Designing a minibinder against ribonuclease VapC

A protein surface that mixes charged and oily side chains poses a chemical problem: a binder must cover the hydrocarbon without stranding the charges away from water. The target here, ribonuclease VapC from Actinomycetes, presented such a surface to a helical minibinder of 65 residues. All structures and binding outcomes below were computed predictions, not measurements.

Target sequence: MIVLDPSVALAALTGHTRARHAIVDRRLLAPAHIDVELTHALRGLTLGGHIGPTDAHRILDIWRSLAIDRLPLQPLLPRIWELRDNLTGYDAAFVAAAEAHGVPLVTADKKLAAATGPRCAIHLIPS

Starting binder: MTKSEMKRILEEAIEEAMELLKIIIYQAQERGYDDDEDGREIRRIYQKAVFFLLDIMEEVEELED

Here is the predicted structure of the unmutated complex.
């Protein structure tokens, strides 16, 4: 069982085999805001010309079909606040979720993997 | 048939297979199977199948036209 963040989720859906292999055999958890974070990242890739709108729709359809257990944010807020000096609230939510469940956080974001403050294992997937 | 046509047929076949697999996960969600061991096992199998097809799709997309 692992918590995944938007960076590794997007990497797995956009052709990064290593990211897919890191998560394929695992039960997947994420704080509920991951859906908005992923959608916003796809918006940025589309506006930047890195993917077409048809590909973005296909990625979202696959994402909607994946079996991810979404976690409520409200219980995580005290820990998110504690991490405020080290991480954005968005990133801290993934850390707080991993800590609360005693599981690793899997990410493709080097900055998040290098952050001080987290008390969970963080597995960085190379890009 | 050209290499480009064969490549396109492979891509279409893989996309259709992924669409058929989604039926399984939508049924599991609709019936509330996500919470028991059988429902979790079905989800693992579905997830493995989708990611395997994405790996194959990448190989097909790398073929030269």
């Amino acid at each position: 069982m692992i918590v995944l963040d938007p960076s590794v989720a997007l990497a797995a859906l956009t052709g990064h085999t290593r990211a897919r292999h890191a998560i394929v055999d695992r039960r997947l958890l994420a704080p509920a805001h991951i859906d908005v974070e992923l959608t916003h990242a796809l918006r940025g890739l589309t506006l930047g010309g890195h993917i077409g709108p048809t590909d973005a729709h296909r990625i979202l359809d696959i994402w909607r079909s994946l079996a991810i257990d979404r976690l409520p944010l409200q219980p995580l807020l005290p820990r998110i606040w504690e991490l405020r000096d080290n991480l954005t609230g968005y990133d801290a939510a993934f850390v707080a979720a991993a800590e609360a469940h005693g599981v690793p956080l899997v990410t493709a974001d080097k900055k998040l993997a290098a952050a001080t403050g987290p008390r969970c294992a963080i597995h960085l997937i190379p890009s | 048939m050209t290499k480009s046509e064969m490549k396109r047929i492979l891509e279409e076949a893989i996309e259709e297979a992924m669409e058929l697999l989604k039926i399984i996960i939508y049924q599991a969600q609709e019936r509330g199977y996500d919470d028991d061991e059988d429902g979790r096992e079905i989800r693992r199998i579905y997830q493995k199948a989708v990611f395997f097809l994405l790996d194959i799709m990448e190989e097909v997309e790398e073929l030269e036209d």

Each mutant was made from the running best and compared with it. Replacements always refer to the binder, and target residues are identified as such.

The first mutant, R8E/Y46F, changed one residue in each helix of the starting design, which had no reliable placement on the target and hence no contacts to read. It was predicted to be neither stronger nor weaker. Its placement remained uncertain, and the starting design stayed.

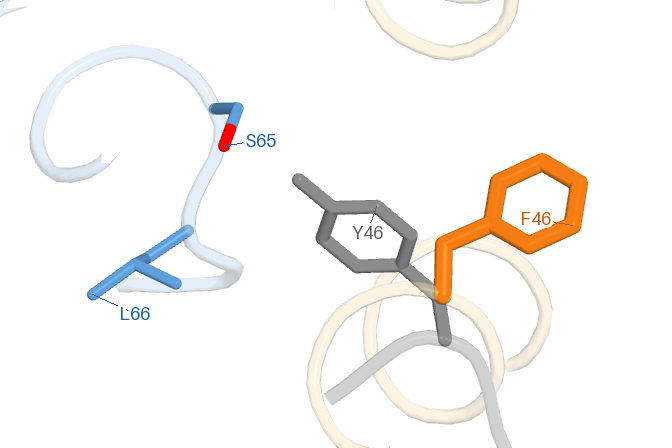
Y46F is shown near target Ser65 and Leu66, with the old side chain gray, the new one orange and target residues blue. These views use one predicted model apiece and draw its polar contacts as dashes; the text counts only contacts that most of the models share.

E11W/E58D replaced two glutamates, again without assignable contacts. Predicted affinity improved, making this the running best. The binder now settled into place, with Trp11 in helix 1 against target Arg58, and Asp58 in helix 2 forming a salt bridge with target Arg20. Aromatic rings and carboxylates both suit arginine, so either replacement may have helped.

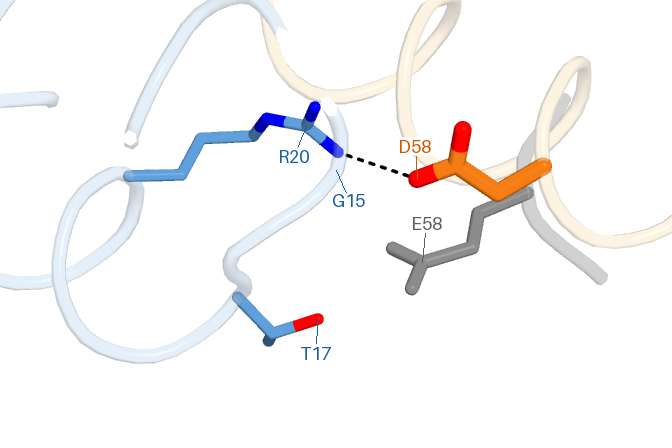
E58D is shown with target Gly15, Thr17 and Arg20.

F51W/D55A altered Phe51, which lay against target Arg20, Ile23 and Val24, and binder Asp55, which paired with that same arginine. The computed verdict was a loss. The binder could no longer be placed reliably, perhaps because the larger ring fitted poorly, the salt bridge was gone, or both.

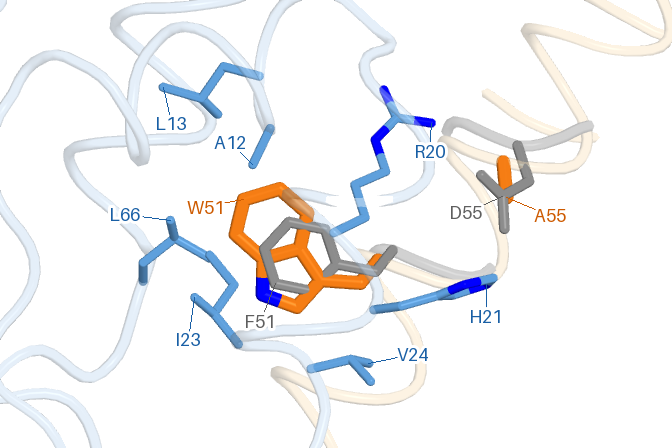
F51W/D55A is shown with target residues including Arg20, His21, Ile23 and Val24.

Q47M/F51R changed Phe51 along with Gln47, which hydrogen-bonded to the backbone of target Ile23, Val24 and Arg26 and touched target Leu28. Afterward the design was expected to bind far more weakly. No dependable complex emerged. A positive charge beside target Arg20 was a plausible cause, though methionine also lacked glutamine's hydrogen-bonding amide.

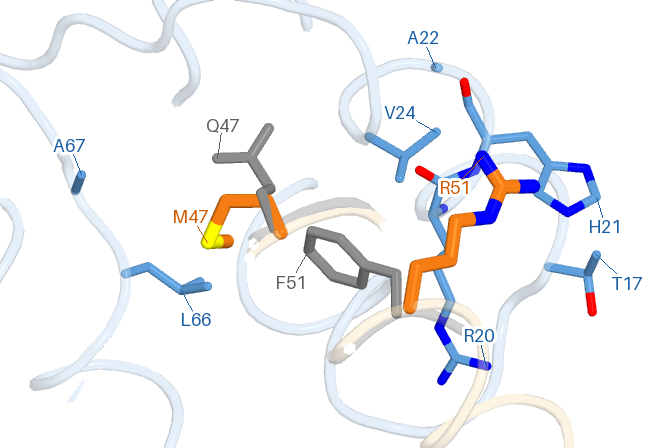
Q47M/F51R is overlaid on the earlier design's pose, near target Arg20, Val24 and Leu66.

The W11Y/Y46R mutant replaced Trp11, which rested on target Arg58, and Tyr46, which touched and hydrogen-bonded to target Ser65. It was the weaker binder in the prediction. Its position became uncertain; a smaller ring or an added positive charge near this arginine-rich site could have been responsible.

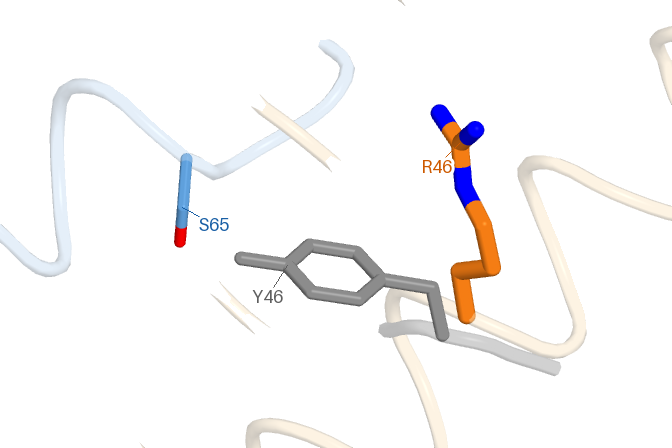
Y46R is shown with target Ser65.

Y46F/A49I removed the hydroxyl that bonded to target Ser65 and enlarged Ala49, which had no consistent target contact. Modelled affinity improved, and both replacements were carried forward. Neither new residue held a contact, but the binder shifted. Its Trp11 and Ile14 reached target Ile62, and its Met18 reached target Asp61. Meanwhile binder Lys22, Arg43 and Gln47 lost their links to target Ser65, Asp69 and Ile23, respectively. The benefit may have come from reseating helix 1 on nonpolar surface.

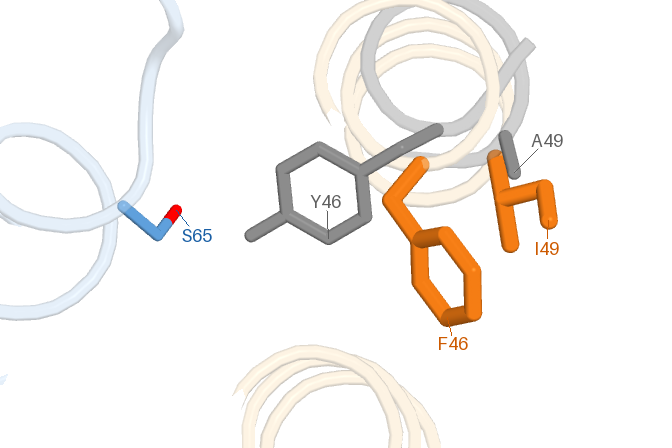
Y46F/A49I is shown with target Ser65.

R44I/F51H replaced Arg44, close to the like charge of target Arg27, and Phe51, now nestled among target Arg20, Ile23, Val24 and Leu66. The predicted verdict was a large loss. The binder had no clear placement, suggesting that any relief of repulsion was outweighed by putting a smaller, polar ring on a greasy patch.

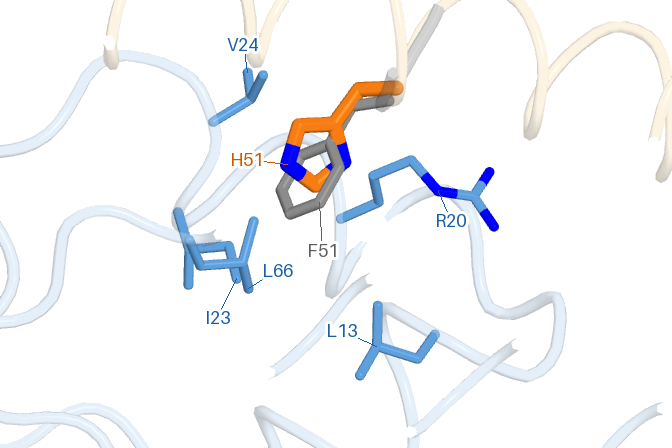
F51H is shown with target Leu13, Arg20, Ile23, Val24 and Leu66.

R40K/R43K/L54F changed Arg40 near target Arg27, Arg43 on target Ala67, and Leu54 on target Arg20 and Ile62. Following these replacements, the design was predicted to bind far more weakly. It lacked a trustworthy pose. The lysines preserved charge, so crowding by Phe54 seemed plausible, although it was not tested alone.

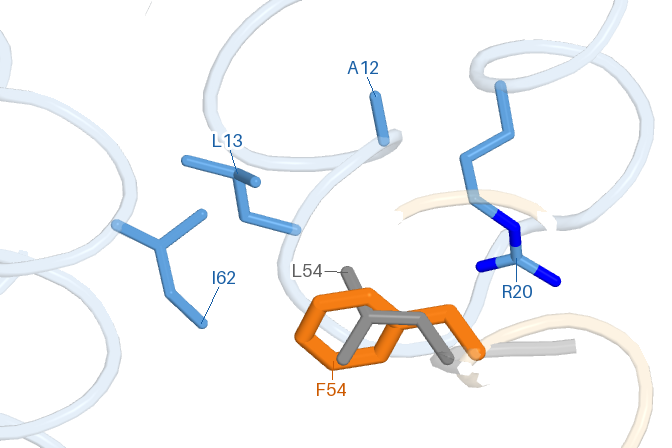
L54F is shown with target Ala12, Leu13, Arg20 and Ile62.

The R8E/E64P mutant altered a helix 1 residue and a loop residue, neither in regular contact with the target. Its computed binding was about the same. Glu8 formed a salt bridge with target Arg58, but such pairs often barely repay the cost of shedding water. The running best stayed.

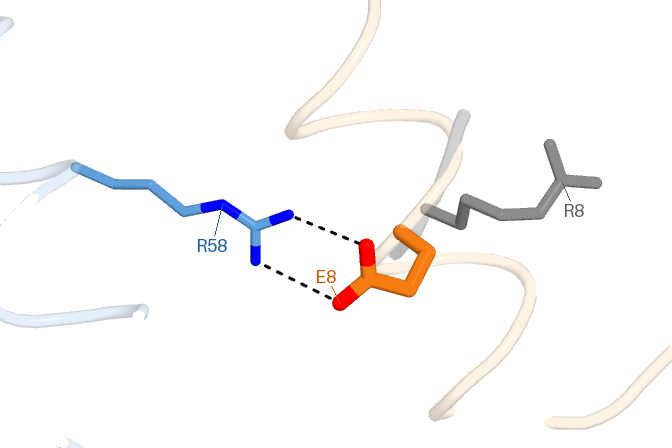
R8E is shown with target Arg58.

G39V/R44Q/Q47G replaced Gly39, which had no lasting contact, Arg44 beside target Arg27, and Gln47, which now touched target Leu66 and bonded to the backbone of target Ala67. Predicted affinity rose, giving a new running best. Gln44 hydrogen-bonded to the backbone of target Arg26, and binder Arg40 leaned on target Arg27. Val39 made no stable contact, and Gly47 only grazed target Leu66. Trading repulsion for a hydrogen bond probably helped, but the three effects were not separated.

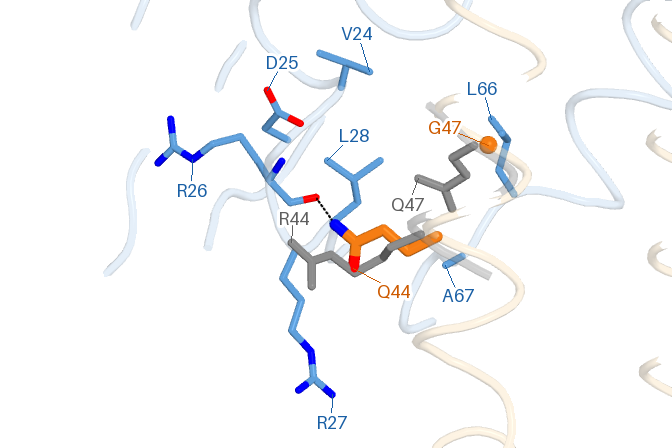
R44Q/Q47G is shown with target residues including Arg26, Arg27, Leu66 and Ala67.

R43K/Q44E changed Arg43, on target Ala67, and the newly hydrogen-bonded Gln44. The computed verdict was neutral, and neither replacement was kept. Lys43 preserved the packing, Glu44 merely brushed target Arg27 and Ala67, and binder Lys48 left target Val24. A favorable charge near that arginine may have offset the lost hydrogen bond.

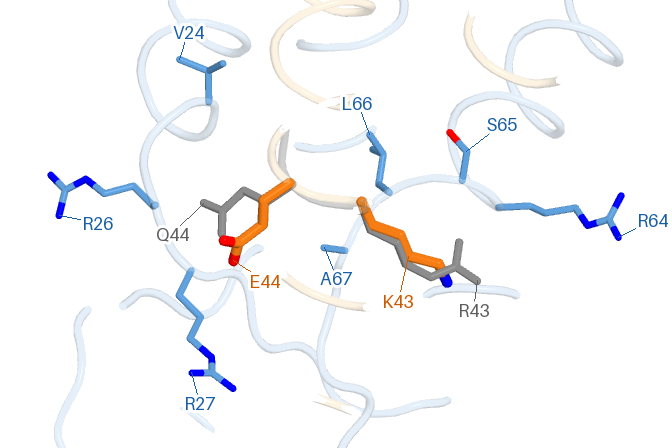
R43K/Q44E is shown with target residues including Arg26, Arg27 and Ala67.

Q44A/L54F removed the same hydrogen-bonding amide and enlarged Leu54, which lay on target Arg20 and Ile62. The resulting design was expected to bind more weakly. Ala44 scarcely reached target Ala67, while Phe54 kept the arginine but lost the isoleucine. Binder Phe51 gained target Leu13, and binder Lys48 and Asp58 lost target Val24 and Gly15, respectively. Both Phe54 mutants had now declined, suggesting without proving that leucine fitted better.

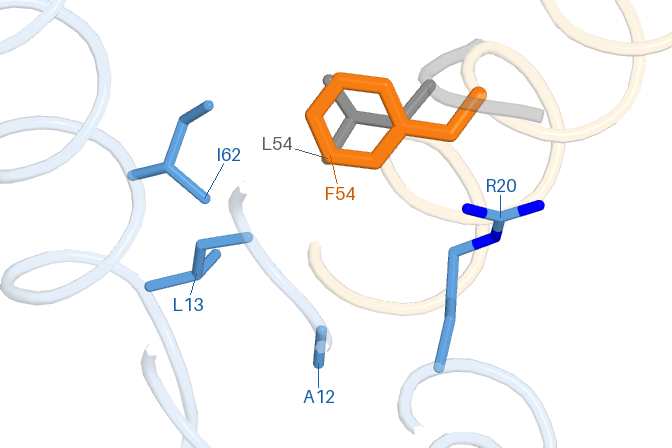
L54F is shown with target Ala12, Leu13, Arg20 and Ile62.

The M18F/L21Y mutant put rings on helix 1, where Met18 touched target Asp61, Ile62 and Ser65, and Leu21 grazed that serine. It was predicted to be a far weaker binder. Phe18 kept the same partners, Tyr21 had no consistent contact, and binder Arg43 gained a hydrogen bond to the backbone of target Leu66. These contacts did not explain the drop.

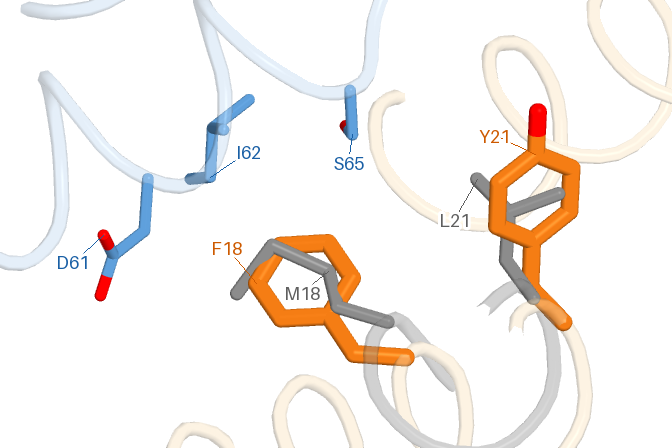
M18F/L21Y is shown with target Asp61, Ile62 and Ser65.

R40K/F51K replaced Arg40, against target Arg27, and Phe51 in its largely nonpolar patch. Modelled affinity declined steeply. No reliable placement survived, as with every other mutant lacking Phe51. Lysine's charge likely suited that patch poorly.

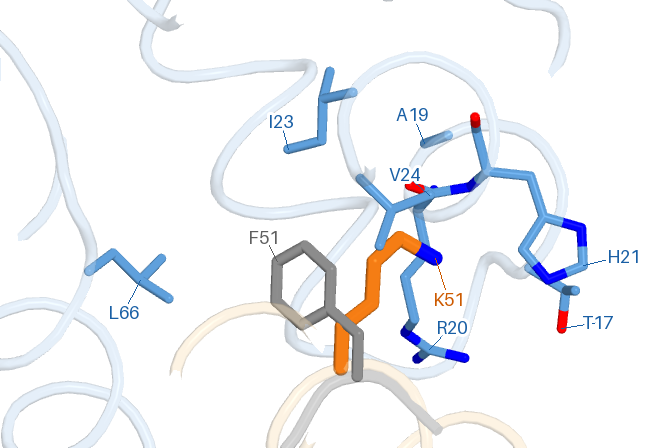
F51K is overlaid on the earlier design's pose, near target Arg20, Ile23, Val24 and Leu66.

L21N/R40S put small polar residues in place of Leu21, which skimmed target Ser65, and Arg40, which touched target Arg27 despite their like charges. The predicted verdict was a loss. Asn21 still skimmed the serine, Ser40 just reached target Ala67, and binder Glu15 lost its salt bridge with target Arg58. Lost packing may have cost more than the relieved repulsion returned.

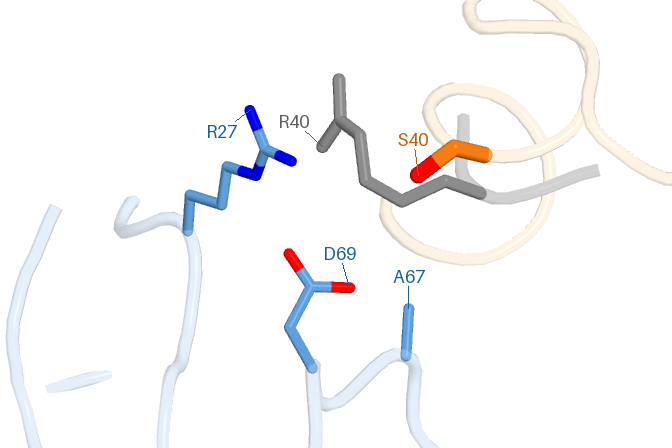
R40S is shown with target Arg27, Ala67 and Asp69.

M18L/I25L changed Met18, on target Asp61, Ile62 and Ser65, and binder Ile25, which had no regular contact. Afterward the design was predicted to bind more strongly and became the running best. Leu18 covered target Asp61 and Ile62, while Leu25 stayed off the interface. Binder Arg43 and Asp55 gained packing against target Leu66 and His21, respectively. Leucine favors helices and is less flexible than methionine, so either replacement could have steadied the fit without aromatic bulk.

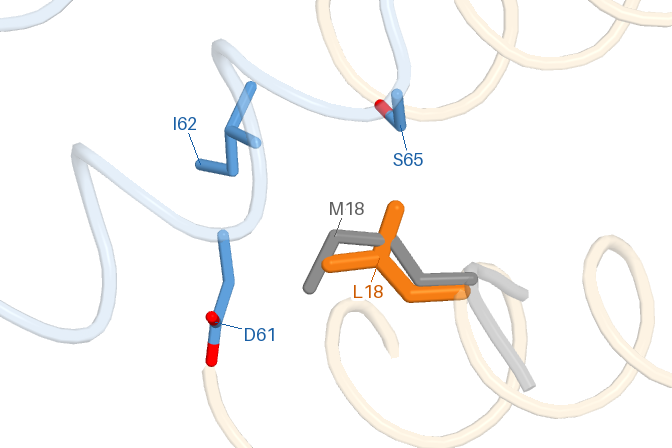
M18L is shown with target Asp61, Ile62 and Ser65.

The I9A/Q29K/D65N mutant altered three residues without lasting target contacts. It was computed to be neither stronger nor weaker, and was set aside. The new residues also stayed clear, which probably explained the result, although binder Glu37 approached the like charge of target Asp69 and binder Arg43 left target Leu66.

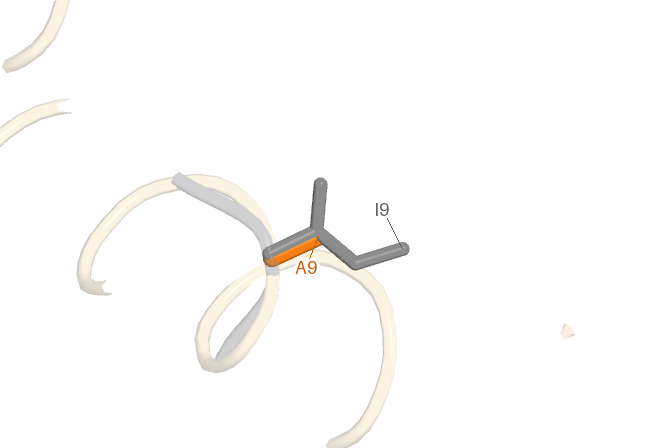
I9A is shown with no target residue near enough to draw.

A28L/K48R replaced Ala28, which had no persistent contact, and Lys48, salt-bridged to target Asp25. Predicted affinity hardly departed from the running best, which was retained. Leu28 gained no partner and Arg48 kept the bridge, suggesting that either positive side chain could serve.

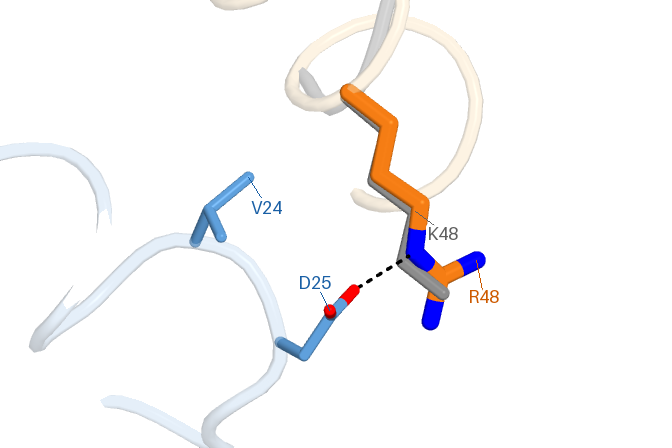
K48R is shown with target Val24 and Asp25.

The overall best was the design reached with M18L/I25L, which also carried E11W/E58D, Y46F/A49I and G39V/R44Q/Q47G. It had a confidently modelled interface and was predicted to bind far better than the start.

Final binder: MTKSEMKRILWEAIEEALELLKIILYQAQERGYDDDEDVREIRQIFGKIVFFLLDIMDEVEELED

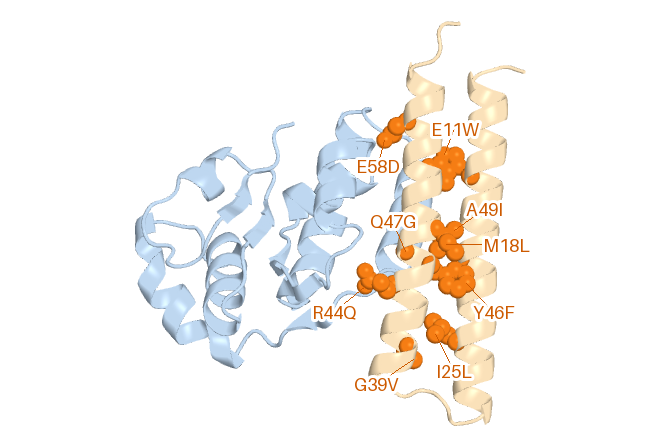
The final complex is shown with the target pale blue, the binder pale orange and side chains that differ from the start as orange spheres.

The predictions favored a nonpolar center with matched charges around it. On helix 2, Phe51 covered target Arg20, Ile23, Val24 and Leu66, while aliphatic Val50 and Leu54 met target Ile62. Helix 1 closed over that same isoleucine with Trp11, Ile14 and Leu18. Around them, binder Asp55 and Asp58 paired with target Arg20, binder Glu15 with target Arg58, and a positive residue at binder position 48 with target Asp25. In the final model, binder Arg43 and Gln44 hydrogen-bonded to the target backbone at Ser65 and Val24, respectively.

Because replacements always came in groups, the cautions remained inferences. The predictions favored keeping phenylalanine at binder position 51, leucine at 18 and 54, arginine at 40, and glutamine or glutamate rather than arginine at 44. They disfavored charged, polar or larger side chains at 51, and aromatic bulk at 54 or at 18 and 21 together.